Biochemist: The target is the fimbrial biogenesis chaperone from *Klebsiella pneumoniae*, and the binder is an 88-residue minibinder.
Target sequence: VLDIYSSLSLIWRYSYCPVFQGATSPTDRESLFFFNTTSIPASSTEADRNTLQIAVRTKLKLIFRPKSLSDDVPVNHAKELSWSRSGNQVIVKNPSPFYINFMFIKVNGQSLIMKDKNFVAPFSSASYALPSTNGGKVEWKIINDMGGQSDLYQSSL
Starting binder sequence: GPRSREAEAEATINRRRNKNGEFYDITVTVTVEGVTVVARFFYFPKSKSLRIISLKQVESSEEPLSEGEELQFLAPAIAMIIAFLENQ

A model of the two together, with the target as the first chain:
């Protein structure tokens, strides 16, 4: 795979008004924020100058890592996840201070549907629908800080 | 008004690729009334998500910012960078 590198520098000024009112983030775990951007696409032709500009909104997910965690990374904790079954659900527990972002979760070789919830928060649990009621083998990979994938991990349900 | 302050931002944006696709490796510096914060973050366009890799206040005679205040300085600049990247 060929890596493609390019570099761009921007300098700009703007009117700053705090967006996060009263916010302090915990220092012992990562935090998740959602925020929106609004932009108006630039016109590239003379005809486009005379058309109505339409604002574009983008919802962004931001994961913030406090300085106290700077010597550690989420991939170091991928093997620490624990898995259990509850009815027609599989439950994952994350004992680490990091958001664990999944590349995939497979049960008995079949990938689970994660939709918008492909992560488990620090010190938290998540659940996913199980296509079968039988126990089995869970396999997973997580996404590292560079957007790459971890080793494959596995456990029993 | 009395809550509005002028900010200056500078960003270096490096386009990179891994096995899962393209991402941006971005360093941004924001200065508000003489207080400067520098952050490095990755932006993953496929998932519309960001991960802040490092964040620090540059040495200053001003009172140190909390990590929450540092993030407040950065959020609008990050949003503007992402909007720029999405609308090229």
């Amino acid at each position: 795979v060929l890596d493609i590198y390019s570099s761009l520098s921007l300098i700009w000024r703007y009117s700053y008004c705090p967006v996060f009112q009263g916010a302090t983030s915990p220092t012992d775990r990562e935090s998740l924020f959602f925020f929106n951007t609004t932009s108006i696409p630039a016109s590239s032709t003379e005809a486009d100058r005379n058309t109505l500009q339409i604002a574009v909104r983008t919802k962004l997910k931001l994961i913030f890592r406090p300085k106290s965690l700077s010597d550690d990374v989420p991939v170091n904790h991928a093997k620490e996840l624990s898995w259990s079954r509850s009815g027609n659900q599989v439950i994952v527990k994350n004992p680490s201070p990091f958001y664990i972002n999944f590349m995939f979760i497979k049960v008995n070789g079949q990938s689970l549907i994660m939709k918008d919830k492909n992560f488990v928060a620090p010190f938290s649990s998540a659940s996913y629908a199980l296509p079968s009621t039988n126990g089995g083998k869970v396999e997973w990979k997580i996404i590292n800080d560079m957007g790459g994938q971890s080793d494959l991990y596995q456990s029993s349900l | 008004g009395p809550r509005s302050r002028e900010a200056e931002a500078e960003a270096t944006i490096n386009r990179r690729r891994n096995k899962n696709g393209e991402f941006y490796d971005i360093t941004v510096t924001v200065t508000v009334e003489g207080v400067t914060v520098v952050a490095r973050f990755f932006y993953f366009p496929k998932s519309k998500s960001l991960r802040i890799i490092s964040l620090k206040q540059v040495e200053s005679s001003e009172e140190p910012l909390s990590e929450g205040e540092e993030l407040q300085f950065l959020a609008p600049a990050i949003a503007m960078i992402i909007a720029f990247l999405e609308n090229q």
The structures, and the direction of every change in binding, are computer predictions that no measurement has confirmed.

Gln72 sits on the binder's helix, where it touches the target's Phe20 and its side chain hydrogen-bonds to that residue's backbone. Would you expect Gln72Phe to destabilise the binder–target complex?

Structural biologist: Yes, the complex is likely destabilised, so the starting design remains the current lead. The model cannot place Phe72 reliably, so I can't describe its new contacts. One likely factor is that a phenylalanine side chain cannot form the hydrogen bond that glutamine made.

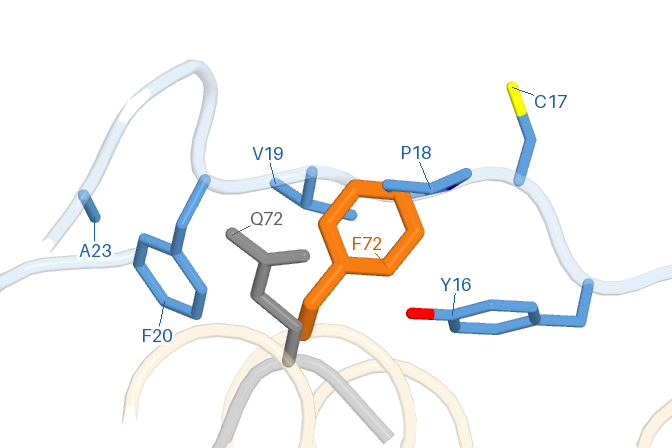
Close-up of Gln72Phe laid onto the earlier design's pose, with the old side chain in gray, the new one in orange and target residues Tyr16, Cys17, Pro18, Val19, Phe20 and Ala23 in blue. Dashes in these pictures mark polar contacts in a single prediction; the text goes by what most predictions agree on, which may be fewer bonds.

Biochemist: Ser47 lies in the loop just before the binder's fourth strand and has no lasting contact with the target. Will the target be bound less tightly after Ser47Phe?

Structural biologist: No, more tightly, according to the prediction, and this variant becomes the current lead. Phe47 rests against the target's Met103, Ile143 and Gly147. The likely reason is that a small polar side chain doing little has given way to a large hydrophobic one with hydrophobic neighbours. Elsewhere, the binder's Ile78 gains the target's Phe35, while Ile52 loses a backbone hydrogen bond with the target's Ile63.

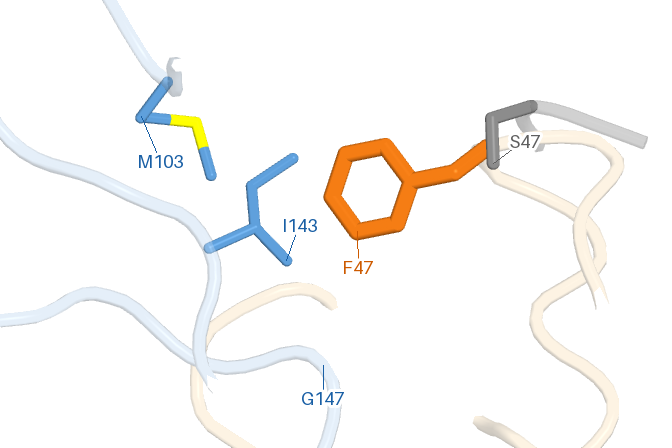
Close-up of Ser47Phe with target residues Met103, Ile143 and Gly147.

Biochemist: Next is a double variant, Phe44His + Ile52Tyr. Phe44, on the binder's third strand, touches the target's Met146 and Gly147; Ile52, on the fourth, touches the target's Leu62. Determine whether binding rises.

Structural biologist: No, it is predicted to fall, and by a wide margin. The Ser47Phe variant stays the current lead. Neither new side chain can be placed with confidence. Histidine is more polar than phenylalanine, and tyrosine is bulkier than isoleucine and carries a hydroxyl, so either could suit these hydrophobic contacts poorly. The pair doesn't show which substitution does the harm.

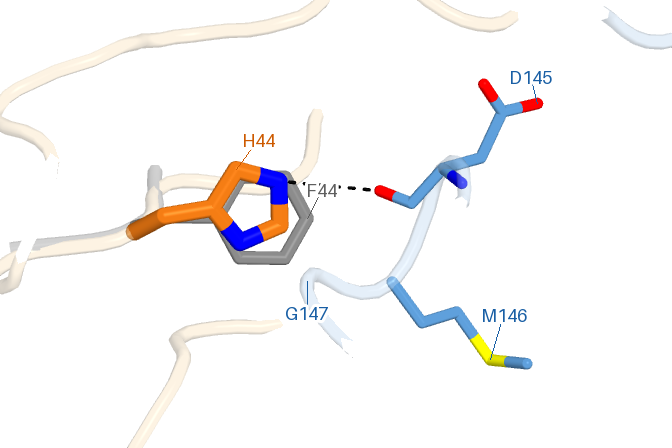
Close-up of Phe44His with target residues Asp145, Met146 and Gly147.

Biochemist: Consider Val30Phe + Leu50Phe. Val30, on the second strand, makes only slight contact with the target's Tyr14. Leu50, on the fourth, sits against the target's Phe35, Leu60 and Leu62, and its backbone hydrogen-bonds with Lys61 and Ile63. Does this variant represent an improvement in binding to the target?

Structural biologist: No, a regression, and a large one by the prediction, so the current lead is unchanged. The model gives no dependable position for either phenylalanine. Both substitutions add considerable bulk, and a likely explanation is that at least one site lacks room for it. Leu50 has more contacts to lose, but the two effects can't be separated.

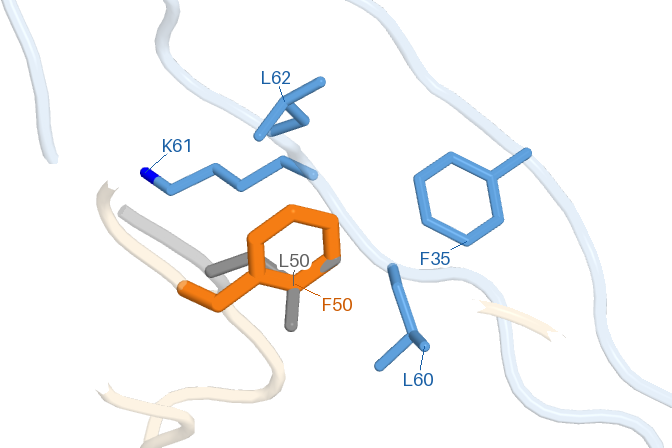
Close-up of Leu50Phe with target residues Phe35, Leu60, Lys61 and Leu62.

Biochemist: Now Lys19Glu + Ser49Met. Lys19 is in a loop and has no steady partner on the target; Ser49, on the fourth strand, touches the target's Lys61. In terms of binding, is this variant an improvement or a regression over the current lead?

Structural biologist: An improvement, and a large one in the predictions. It becomes the current lead, carrying Ser47Phe along with the two new substitutions. Glu19 now touches the target's Gly148 and Gln149, and its side chain hydrogen-bonds to the backbone of Gln149. Met49 makes light contact with the target's Leu60, Lys61, Ile63, Asn101 and Ile143. The added polar link and the longer hydrophobic side chain may both help, but neither can be credited alone.

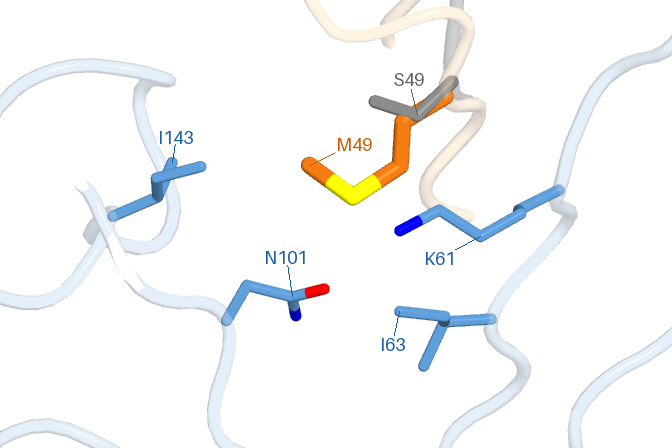
Close-up of Ser49Met with target residues Lys61, Ile63, Asn101 and Ile143.

Biochemist: Glu8 is on the binder's first strand. It touches the target's Ile11 and Arg13 and forms a salt bridge with Arg13. Would you expect Glu8Leu to destabilise the complex?

Structural biologist: No, complex stability likely stays about the same, and the current lead is kept. Leu8 still lies against both Ile11 and Arg13, though the charge pairing is gone. Hydrophobic contact may compensate for the lost salt bridge, or that bridge may contribute little here.

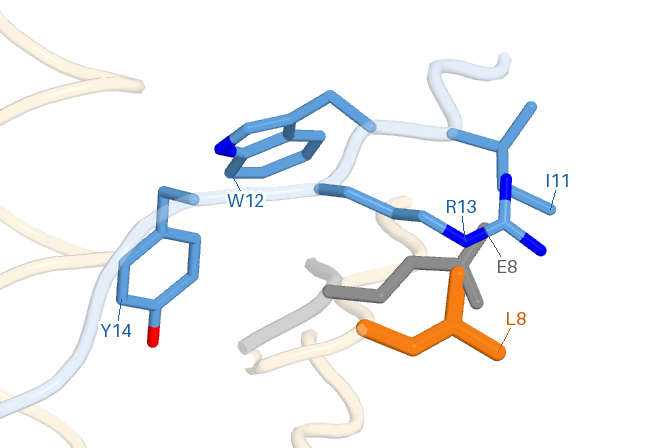
Close-up of Glu8Leu with target residues Ile11, Trp12, Arg13 and Tyr14.

Biochemist: The same glutamate can be replaced by something shorter. Will the target be bound less tightly after Glu8Val?

Structural biologist: No, about equally tightly, as far as the prediction can tell, so the lead does not change. Val8 keeps contact with the target's Arg13 but not with Ile11, and it cannot form a salt bridge. With less contact than leucine and a similar outcome, valine points towards the salt bridge adding little net binding.

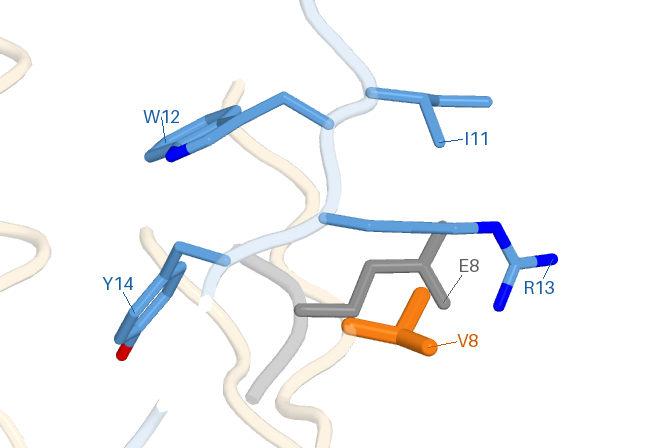
Close-up of Glu8Val with target residues Ile11, Trp12, Arg13 and Tyr14.

Biochemist: Take Glu10Asn + Ala79Gln. Glu10, on the first strand, touches the target's Ile11; Ala79, on the helix, only grazes the target's Thr37. Determine whether binding rises.

Structural biologist: No, it is predicted to stay roughly flat, and the current lead stands. Asn10 still touches Ile11. Gln79 reaches the target's Phe35, and its side chain hydrogen-bonds to the backbone of Asn36. That new bond may do little more than replace hydrogen bonds with water. The binder's Ile52 also loses contact with the target's Phe64.

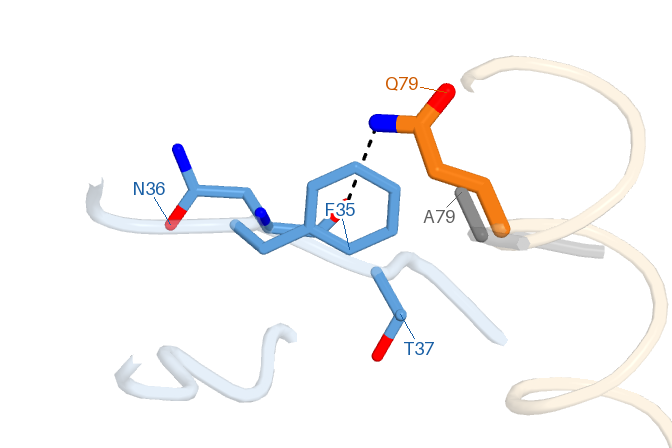
Close-up of Ala79Gln with target residues Phe35, Asn36 and Thr37.

Biochemist: What about Pro2Leu + Glu69Asp? Pro2, near the binder's start, touches the target's Cys17, and Glu69, on the helix, makes marginal contact with the target's Ala23. Does the variant represent an improvement in binding?

Structural biologist: No; predicted binding is neither clearly better nor worse, so the current lead remains. Leu2 has only loose contact with the target's Cys17, Pro18 and Val19. Asp69 touches Phe20 and Gly22, and its side chain hydrogen-bonds to the backbone of Gln21, Gly22 and Ala23. Contacts lost by the binder's Glu67 and Gln72 may offset these gains.

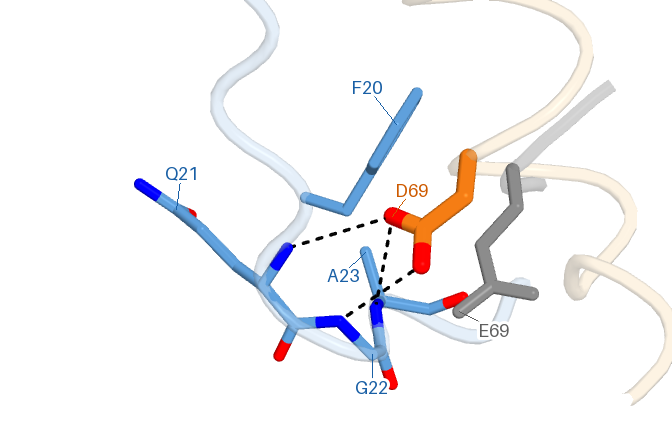
Close-up of Glu69Asp with target residues Phe20, Gln21, Gly22 and Ala23.

Biochemist: Glu69 can also be changed alongside Pro76, a helix residue that touches the target's Tyr16. In terms of binding, is Glu69Gln + Pro76Leu an improvement or a regression over the current lead?

Structural biologist: A regression, predicted to be large, and the lead is retained. Gln69 has no lasting target contact. Leu76, however, touches both Tyr14 and Tyr16, and its backbone hydrogen-bonds to Tyr14. The local contacts therefore don't explain the size of the drop. Some contacts are lost elsewhere, including Leu50 with the target's Phe35, but their role is uncertain.

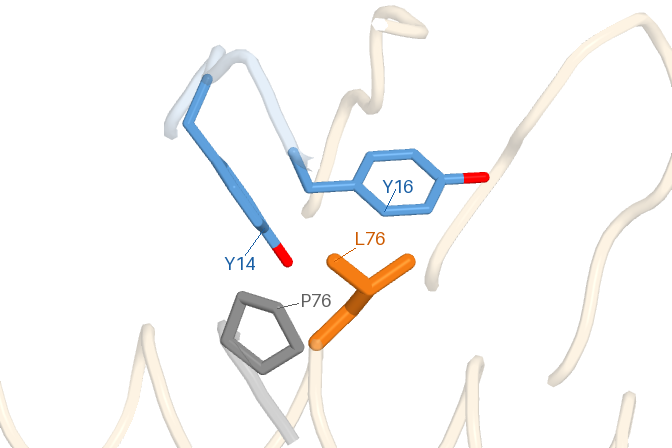
Close-up of Pro76Leu with target residues Tyr14 and Tyr16.

Biochemist: Asn20, in a loop, touches the target's Met103, and its side chain hydrogen-bonds to the backbone of Gly147. Glu67, on the helix, touches the target's Phe64 and Lys67 and hydrogen-bonds to the backbone of Lys67. Would you expect Asn20Gln + Glu67Gln to destabilise the complex?

Structural biologist: No, stability likely stays much the same, without displacing the current lead. Gln20 touches the target's Met103 and Gly148, while Gln67 keeps only Phe64. Both original hydrogen bonds disappear. Water may satisfy the freed polar groups, which would soften the loss.

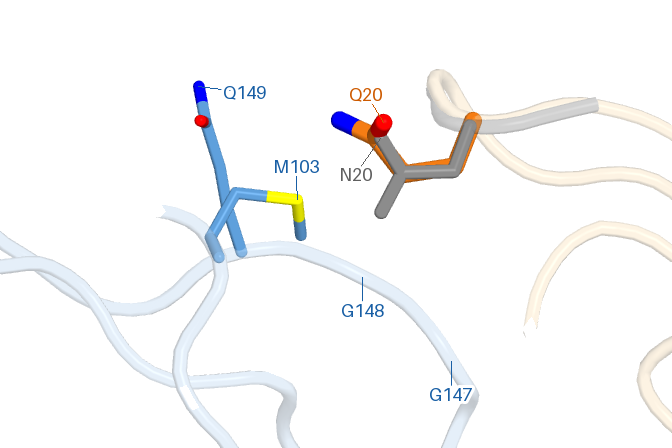
Close-up of Asn20Gln with target residues Met103, Gly147, Gly148 and Gln149.

Biochemist: Ser4, in the loop before the first strand, lightly meets the target's Ser15, Tyr16 and Cys17. Phe73, on the helix, touches the target's Tyr16. Will the target be bound less tightly after Ser4Met + Phe73Met?

Structural biologist: No, about equally tightly in the prediction, so the current lead holds. Met4 makes fuller contact with the same three target residues, whereas Met73 has no steady one. A hydrophobic gain at position 4 may balance the aromatic contact lost at position 73.

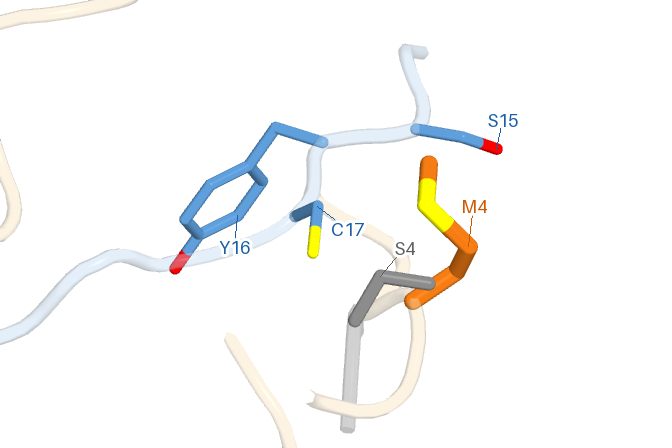
Close-up of Ser4Met with target residues Ser15, Tyr16 and Cys17.

Biochemist: On the fourth strand, Ile52 touches the target's Leu62 and Phe64, and Leu55 touches Phe64. Determine whether binding rises after Ile52Asn + Leu55Tyr.

Structural biologist: No, it is expected to stay about level, leaving the lead in place. Asn52 keeps Phe64 but loses Leu62, and its side chain hydrogen-bonds to the backbone of the target's Arg65. Tyr55 touches Phe64 and Lys67. New polar and aromatic contacts may offset the hydrophobic contact given up.

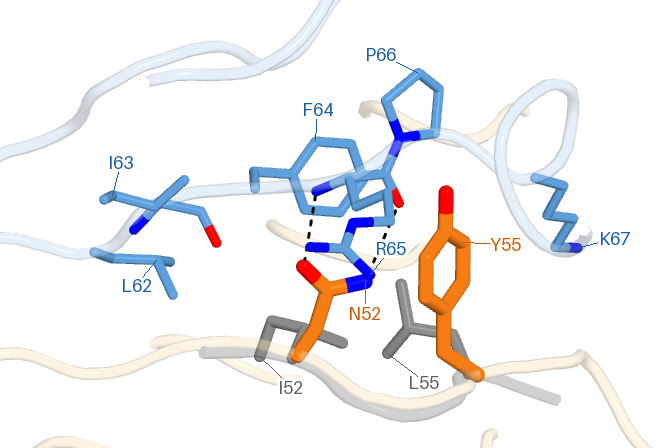
Close-up of Ile52Asn + Leu55Tyr with target residues Leu62, Ile63, Phe64, Arg65, Pro66 and Lys67.

Biochemist: Near the end of the helix, Phe84 touches the target's Leu8 and Leu10, and Asn87 hydrogen-bonds to Ser39. Does the Phe84Leu + Asn87Lys variant represent an improvement?

Structural biologist: No; predicted binding is roughly unchanged, and so is the current lead. Leu84 keeps Leu10 but not Leu8, and Lys87 finds no steady partner. Leucine remains hydrophobic, which may preserve much of what matters at position 84.

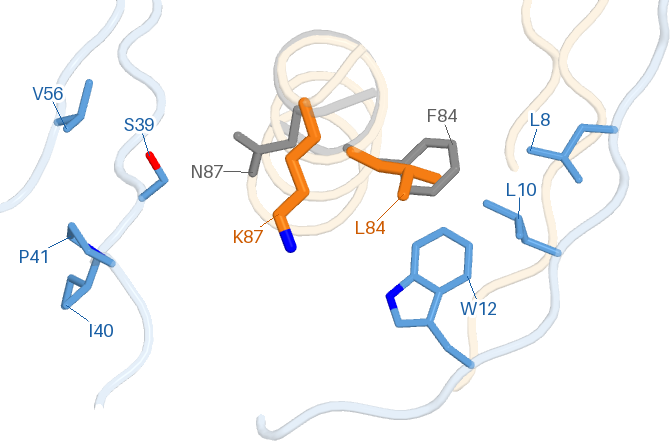
Close-up of Phe84Leu + Asn87Lys with target residues Leu8, Leu10, Trp12, Ser39, Ile40, Pro41 and Val56.

Biochemist: Leu50 contacts the target's Phe35, Leu60 and Leu62, with backbone hydrogen bonds to Lys61 and Ile63; Ile52 touches Leu62 and Phe64. In terms of binding, is Leu50Ile + Ile52Val an improvement or a regression?

Structural biologist: An improvement, by the prediction, and the new current lead. Ile50 keeps all of Leu50's contacts. Val52 keeps those of Ile52 and adds a backbone hydrogen bond with the target's Ile63. Both substitutions stay hydrophobic without adding bulk, which probably suits this surface, though their separate contributions are unknown.

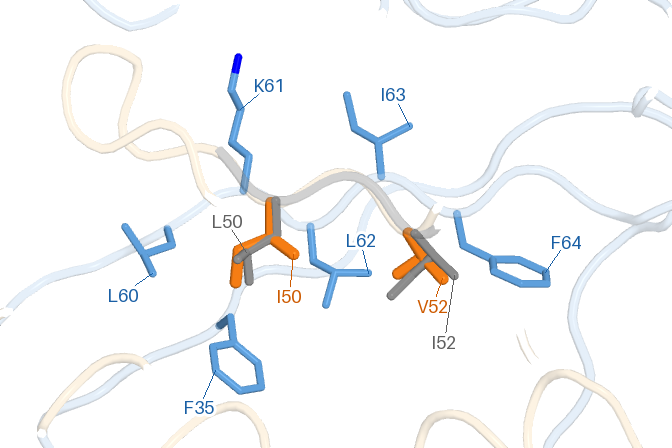
Close-up of Leu50Ile + Ile52Val with target residues Phe35, Leu60, Lys61, Leu62, Ile63 and Phe64.

Biochemist: Which design is best overall, then?

Structural biologist: The last one. It combines Lys19Glu, Ser47Phe, Ser49Met, Leu50Ile and Ile52Val, and is predicted to bind far better than the starting design.
Final binder sequence: GPRSREAEAEATINRRRNENGEFYDITVTVTVEGVTVVARFFYFPKFKMIRVISLKQVESSEEPLSEGEELQFLAPAIAMIIAFLENQ

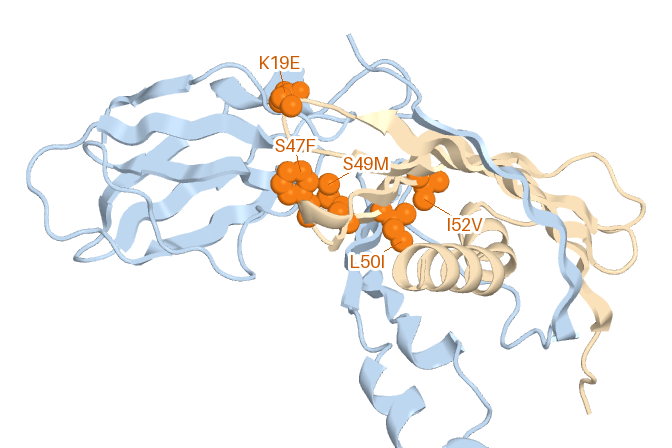
The whole final complex, with the target in pale blue, the binder in pale orange and the side chains that differ from the start as orange spheres.

Biochemist: What does this target want from a binder?

Structural biologist: The predictions favor two strands whose backbones pair with the target's edges: binder residues 5 to 15 along target residues 5 to 16, and residues 48 to 52 along Lys61 and Ile63. Positions 50 and 52 favor compact hydrophobic side chains. Asparagine at 52 was tolerated alongside Leu55Tyr, while the aromatic substitutions at 50 and 52 appeared only in losing pairs.

The helix supplies a largely hydrophobic face, including Leu71, Pro76, Met80 and Phe84, against the target's aromatic and aliphatic residues. Pro76 is best kept, with the caution that Glu69 changed alongside it. Gln72 should stay polar rather than become phenylalanine.

Around the target's Met103, Ile143 and residues 146 to 149, the clearest lesson is a large hydrophobic side chain at 47, since Ser47Phe was tried alone. Glu19 and Met49 are favored as a pair. Phe44 is prudent to keep, though its replacement was never isolated.

Position 8 is forgiving: losing its salt bridge made little predicted difference. So the predictions favor filling hydrophobic gaps that have room, and avoiding added bulk where the fit is already close. A new hydrogen bond alone is no assurance of tighter binding.